# Minibinder mutations against a RiboL-PSP-HEPN domain-containing protein

The target is a RiboL-PSP-HEPN domain-containing protein, possibly just one domain of it. Its binding site is mostly helical, a nonpolar and aromatic patch bordered by charged residues.

Target sequence: MKSIDSVQLFQKIDSVISDIKSFTLPQSATTYLAKFLVVYICGIYEEIIESTITEMVKNLNKNEVSNFVKKSLDKLFRNPNMDKIIELFSMFENQTWMAELKNLSQSSKTALNSIVENKNSLAHGQSLSMMTISDIENYYIQSKIVIEKIDDLLLQ

Starting minibinder, 86 residues: EERDEDREERDERREDREDRRELREEMEEARERLKKLYKELMNDAGGRLYERLGGVAEDPDSFPDVLAAMQLLVEFLEALVEARDD

Modelled complex:
């Protein structure tokens, strides 16, 4: 992973998970922490993808273009499941990048989709599947492989 | 007609301003509720956890769903208060 911003954003997720696990809390409260983690991880993934694209564009030394790209992504790119990521990356028309994204392991893609689908269910007031902090941590470990690949491709 | 198109553009801009105002008000309410709940819990394990998470809830650069994150932290702290009062 090449972006310093991406490394720092992943470290924020790691720190939050570590903090949650360091306390013994009532089960009724930990349900909300699981939901908080889902929202937080999804939001951090959005930020990593947007900041990595913006960093790539800034390397072209046209601030007006990088500002336009950043504002466009802030409005358009939300809840980055695999379909949304593939749709976004198709706009770059890079066949190698598309092949690399499509060849990611099924477990990493499924984990990413699970996080985003659970976040979407929360936004619509629907019940989540049964998810513990440990379940979310496992989804995070597997899904971050997708985000790390994106960082590697964009900053090559 | 041109007048109808201008009216629609004005209405869309008004709705956008009202949406931003409503979001700002909801965030302020969540922030005030978090402050009150934290004061009640500040010496408990959950209060100490919230202290470590507080930067997330109040960081304007954190992520697009800051309101949802803050509201979940409110629910978290409320569940802690209810567990201790029982």
């Amino acid at each position: 992973m090449k972006s310093i911003d991406s490394v720092q954003l992943f470290q924020k997720i790691d720190s939050v998970i570590s903090d949650i696990k360091s306390f013994t809390l009532p089960q009724s409260a930990t349900t909300y922490l699981a939901k908080f983690l889902v929202v937080y991880i999804c939001g951090i993934y959005e930020e990593i993808i947007e900041s990595t694209i913006t960093e790539m564009v800034k390397n072209l030394n046209k601030n007006e273009v990088s500002n336009f790209v950043k504002k466009s992504l802030d409005k358009l790119f939300r809840n980055p499941n695999m379909d949304k990521i593939i749709e976004l990356f198709s706009m770059f028309e890079n066949q190698t990048w598309m092949a690399e994204l499509k060849n990611l392991s099924q477990s990493s893609k499924t984990a990413l989709n699970s996080i985003v689908e659970n976040k979407n269910s929360l936004a619509h007031g629907q019940s989540l599947s049964m998810m513990t902090i440990s379940d979310i941590e496992n989804y995070y470990i597997q899904s971050k492989i997708v985000i790390e690949k994106i960082d590697d491709l964009l900053l090559q | 007609e041109e007048r109808d198109e201008d009216r629609e553009e004005r209405d869309e801009r008004r709705e956008d301003r009202e949406d931003r105002r409503e979001l700002r008000e909801e965030m302020e309410e969540a922030r005030e509720r978090l402050k009150k709940l934290y004061k009640e819990l500040m010496n408990d394990a959950g209060g100490r956890l919230y202290e470590r998470l507080g930067g997330v809830a109040e960081d304007p650069d954190s992520f697009p769903d800051v309101l949802a994150a803050m509201q979940l932290l409110v629910e978290f702290l409320e569940a802690l208060v209810e567990a201790r009062d029982d």

The binder meets the site with helices 2 and 3. Each variant is compared with the parent sequence, the best design up to that point. All structures and binding effects here are computed estimates awaiting experimental confirmation.

## Aspartate in place of Ala83

For the Asp83 variant, predicted affinity falls sharply. Ala83, on helix 3, rests against the target's Pro26, whereas the variant has no reliable placement on the target. A carboxylate probably suits this nonpolar contact poorly.

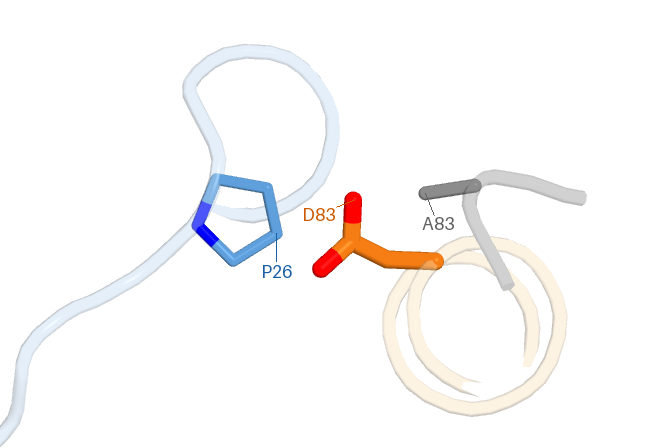
Aspartate in place of Ala83 near Pro26, with the old side chain gray, the new one orange and target residues blue. Throughout, dashed lines are the polar contacts of just the one model drawn; some don't hold up in repeat predictions, and the text doesn't count them.

## Glycine in place of Leu72

With glycine at 72, predicted binding is greatly reduced. Leu72 lies against the target's Lys35 and Phe36. Glycine removes that side chain and may loosen helix 3, and no dependable complex emerges.

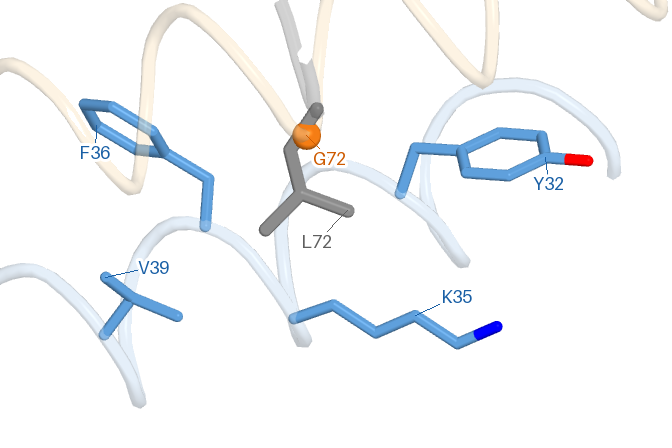
Glycine in place of Leu72, overlaid on the parent's pose, with target Tyr32, Lys35, Phe36 and Val39.

## Phenylalanine in place of Leu72

When Phe72 is modeled, the complex is strongly destabilized, and the binder's position becomes uncertain. The ring is nonpolar like leucine, but may be too broad and rigid beside the target's Lys35 and Phe36.

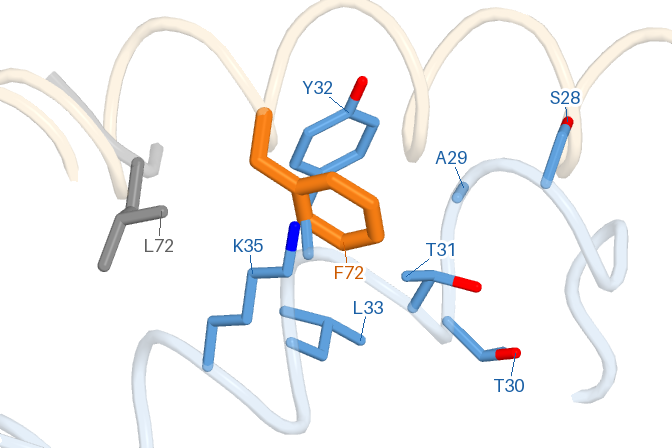
Phenylalanine in place of Leu72, overlaid on the parent's pose, with target residues including Tyr32, Leu33 and Lys35.

## Glutamate in place of Asp65

For the Glu65 variant, computed affinity drops steeply, with no trustworthy binding geometry. Asp65, on helix 3, forms a salt bridge with the target's Lys119 while lying near its Glu46. An extra methylene may misplace the charge between these attracting and repelling neighbors.

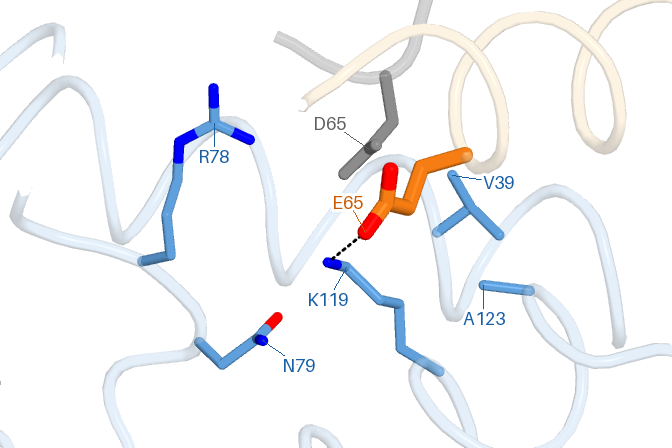
Glutamate in place of Asp65, with target residues including Val39, Arg78 and Lys119.

## Methionine in place of Ala69

With methionine at 69, binding is predicted to be enhanced. Ala69, on helix 3, reaches only the target's Phe36, while methionine also reaches Val39 and Tyr40. Its flexible, nonpolar chain likely fills space that alanine leaves empty.

Elsewhere, binder Asp59 gains a salt bridge to target Lys12, while binder Leu53 and Asp65 lose packing against target Phe36 and Lys119, respectively. Met69 joins the parent sequence.

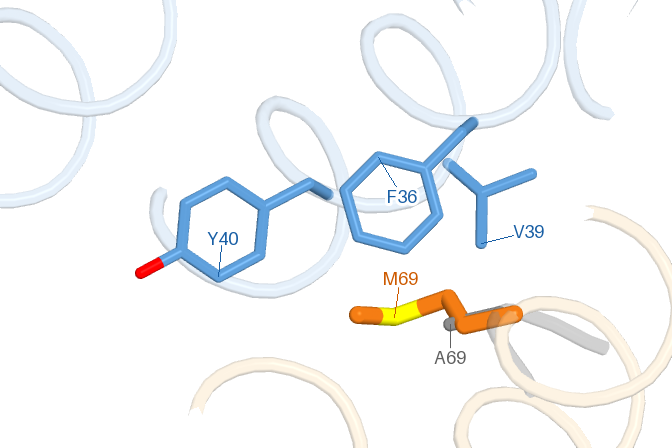
Methionine in place of Ala69, with target Phe36, Val39 and Tyr40.

## Phenylalanine in place of Leu72, with Met69

Modeled on this parent, Phe72 greatly destabilizes the complex. Leucine's contacts with the target's Lys35 and Phe36 again give way to an uncertain arrangement, so Met69 apparently does not help accommodate the ring.

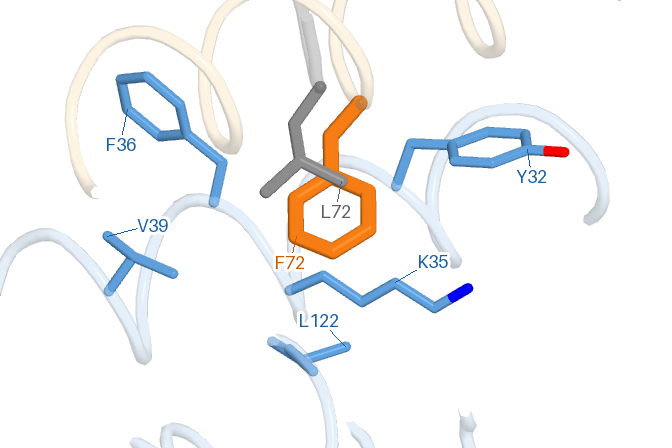
Phenylalanine in place of Leu72, overlaid on the parent's pose, with target Tyr32, Lys35, Phe36, Val39 and Leu122.

## Alanine in place of Gly46

For the Ala46 variant, predicted affinity falls. Gly46, on helix 2, just grazes the target's Leu25; alanine makes no lasting contact, and the binder shifts. Binder Arg48 gains a salt bridge to target Asp19, while binder Arg52 trades packing against target Asp19 and Phe23 for Ser15 and Val16. Even a methyl group may disturb how this helix sits.

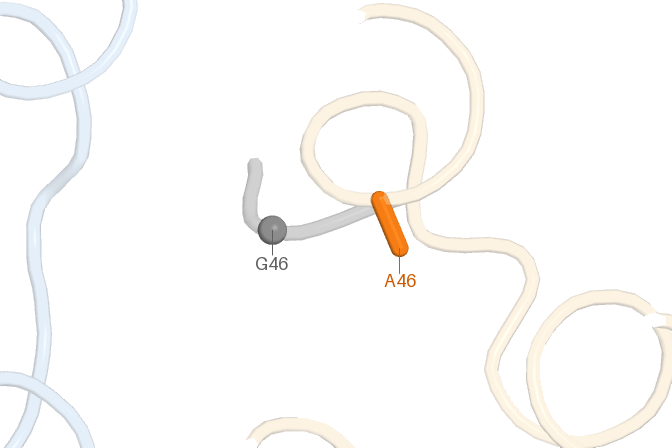
Alanine in place of Gly46, with the parent overlaid on the new pose.

## Proline in place of Val56

With proline at 56, expected binding is severely reduced, and the binder cannot be placed with confidence. Val56 nestles against the target's Val16, Phe36 and Tyr40. Proline lacks a backbone amide hydrogen and probably distorts helix 2 at this nonpolar cluster.

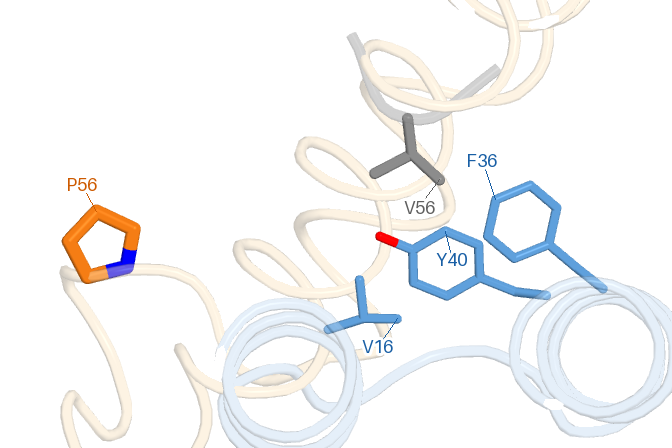
Proline in place of Val56, overlaid on the parent's pose, with target Val16, Phe36 and Tyr40.

## Aspartate in place of Glu75

When Asp75 is modeled, the complex is destabilized. Both acids touch the target's Tyr32 from helix 3, but helix 2 contacts rearrange, gaining some packing at target Val16 and Phe36 and losing some at Asp19 and Phe23. Aspartate's shorter reach and lower helix propensity may be responsible.

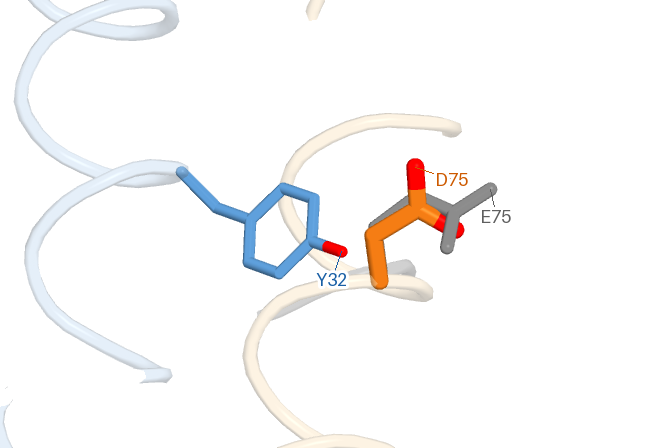
Aspartate in place of Glu75, with target Tyr32.

## Leucine in place of Ala79

For the Leu79 variant, computed affinity falls heavily, and no credible docking remains. Ala79, on helix 3, fits against the target's Ala29 and Tyr32, where there is probably too little room for leucine.

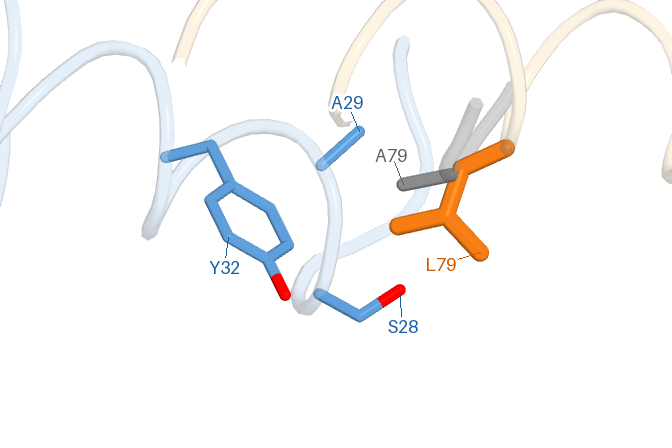
Leucine in place of Ala79, with target Ser28, Ala29 and Tyr32.

## Glutamate in place of Asp59

With glutamate at 59, predicted binding is reduced. The salt bridge from this helix 2 position to the target's Lys12 disappears, and in a shifted pose Glu59 lies near the target's like-charged Asp74. Binder Leu49 also loses target Asp19 and Ile20. New polar contacts from binder Arg48 to target Asp19 and Ser22 apparently fail to compensate.

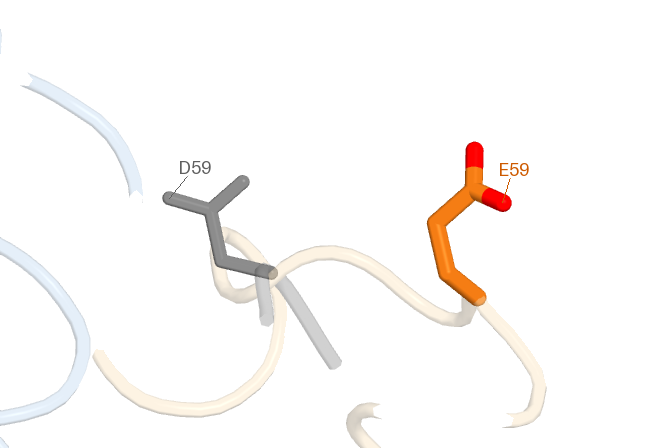
Glutamate in place of Asp59, with the parent overlaid on the new pose.

## Asparagine in place of Pro60

When Asn60 is modeled, the complex is greatly stabilized. Neither residue holds a contact with the target from this loop after helix 2, so the effect is presumably indirect: a less constrained backbone may let the helices settle better.

Binder Leu53 and Ala57 gain contact with target Phe36, and binder Arg52 gains a hydrogen bond to target Ser15. Meanwhile, Arg48 and Arg52 leave target Phe23, and Leu53 leaves target Val16. The parent sequence now carries Asn60 and Met69.

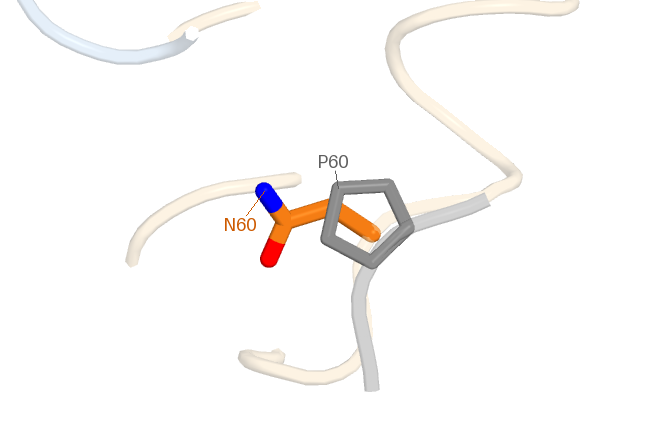
Asparagine in place of Pro60, with no target residue close enough to draw.

## Proline in place of Val56, with Asn60 and Met69

For this Pro56 variant, predicted affinity drops sharply. Valine's contacts with the target's Val16, Phe36 and Tyr40 again give way to an unreliable placement, suggesting that the altered loop cannot offset a distorted helix.

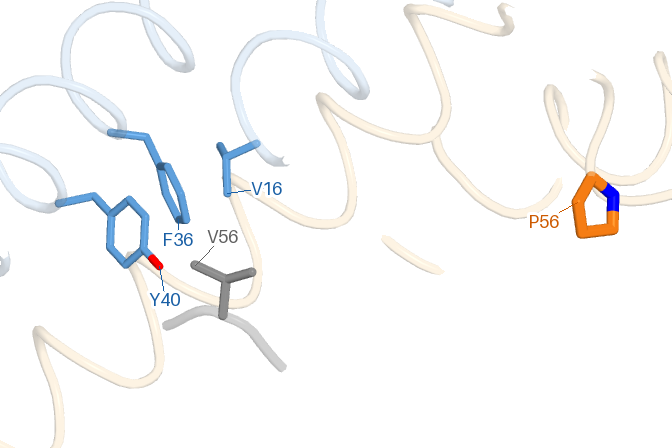
Proline in place of Val56, overlaid on the parent's pose, with target Val16, Phe36 and Tyr40.

## Phenylalanine in place of Leu72, with Asn60 and Met69

With phenylalanine at 72 in this parent, expected binding is reduced, though less drastically than before. Leucine here touches only the target's Lys35, while the ring adds Phe36 and Leu122, and binder Leu53 regains target Val16. The added contacts do not explain the decline; an awkward fit of the ring remains plausible.

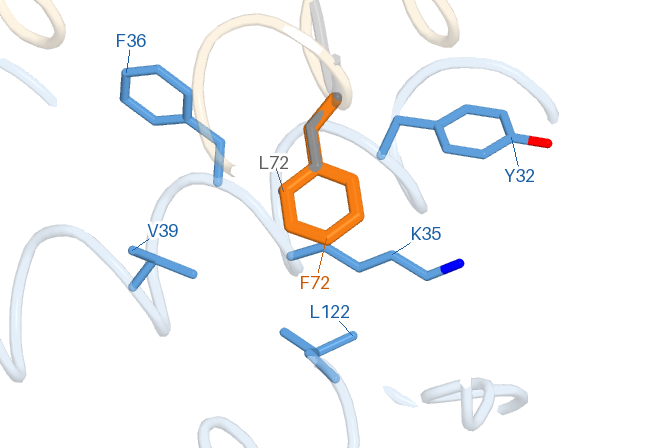
Phenylalanine in place of Leu72, with target Tyr32, Lys35, Phe36, Val39 and Leu122.

## Alanine in place of Met69

When the reversion to Ala69 is modeled, the complex is strongly destabilized. Alanine keeps the target's Phe36 but loses Val39 and Tyr40. Binder Ala57 and Asp65 also lose target Phe36 and Val39, respectively. Methionine's reach thus appears valuable with either proline or asparagine at 60.

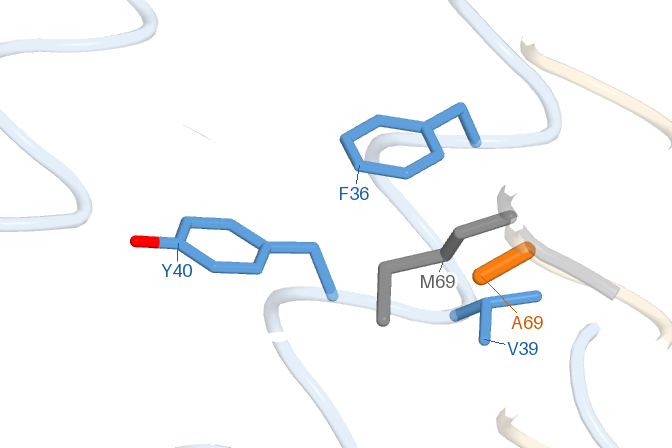
Alanine in place of Met69, with target Phe36, Val39 and Tyr40.

## Isoleucine in place of Arg10

For the Ile10 variant, computed affinity falls steeply. Neither residue engages the target from helix 1, yet binder Val56 and Ala57 lose target Phe36, while binder Phe63 gains target Tyr40, Gly43 and Ile44. Removing a charge from this highly charged helix may affect the binder's fold, but the contacts leave the cause unclear.

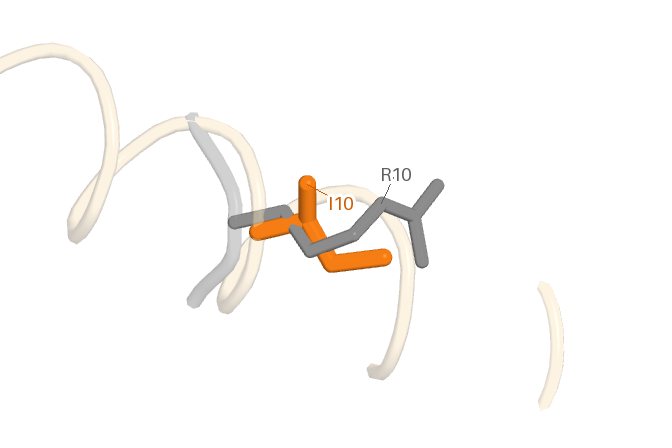
Isoleucine in place of Arg10, with the parent overlaid on the new pose.

## Glutamate in place of Pro64

With glutamate at 64, predicted binding is greatly reduced. Pro64 has no persistent target contact, and glutamate only brushes the target's Arg78, which does not account for the loss. Proline may help shape the beginning of helix 3.

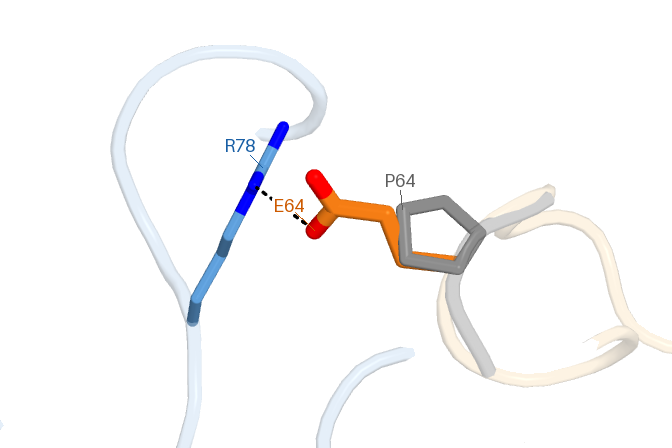
Glutamate in place of Pro64, with target Arg78.

## The resulting design

The best design carries methionine in place of Ala69 and asparagine in place of Pro60. Its interface is modeled with confidence, and it is predicted to bind far better than the starting design.

Final sequence: EERDEDREERDERREDREDRRELREEMEEARERLKKLYKELMNDAGGRLYERLGGVAEDNDSFPDVLAMMQLLVEFLEALVEARDD

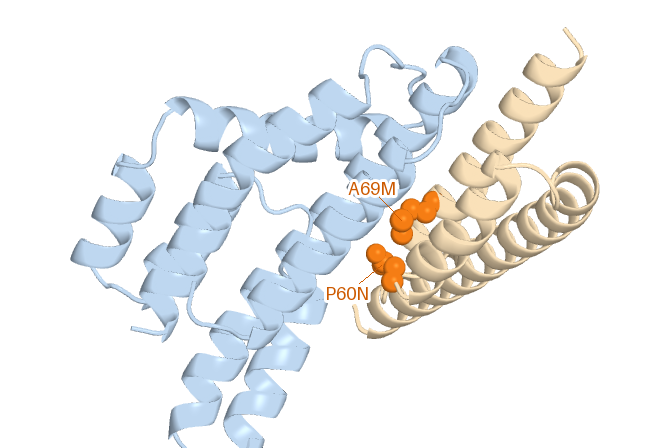
The final complex, with the target pale blue, the binder pale orange and the mutated side chains as orange spheres.

## What the predictions favor

The predictions favor nonpolar coverage of the target's Phe36, Val39 and Tyr40. Binder Met69 reaches all three, supported at Phe36 by Leu53, Val56, Ala57 and Leu73. Binder Leu49 covers target Ile20 and Phe23, and binder Phe76 covers target Leu25, Ala29 and Leu33.

Size preferences depend on position. The binder does best with long, flexible methionine at 69, leucine at 72, glycine at 46, and small alanines at 79 and 83, facing the target's Ala29, Tyr32 and Pro26.

At the polar rim, binder Arg52 pairs with target Asp19 and Ser15, and binder Asp65 with target Arg78 and Lys119. Length matters as well as charge, with aspartate favored at binder positions 59 and 65 and glutamate at 75.

Away from direct contact, the models favor Asn60, Pro64 and Arg10 in the binder. They argue against proline at 56, glycine or phenylalanine at 72, leucine at 79 and a negative charge at 83.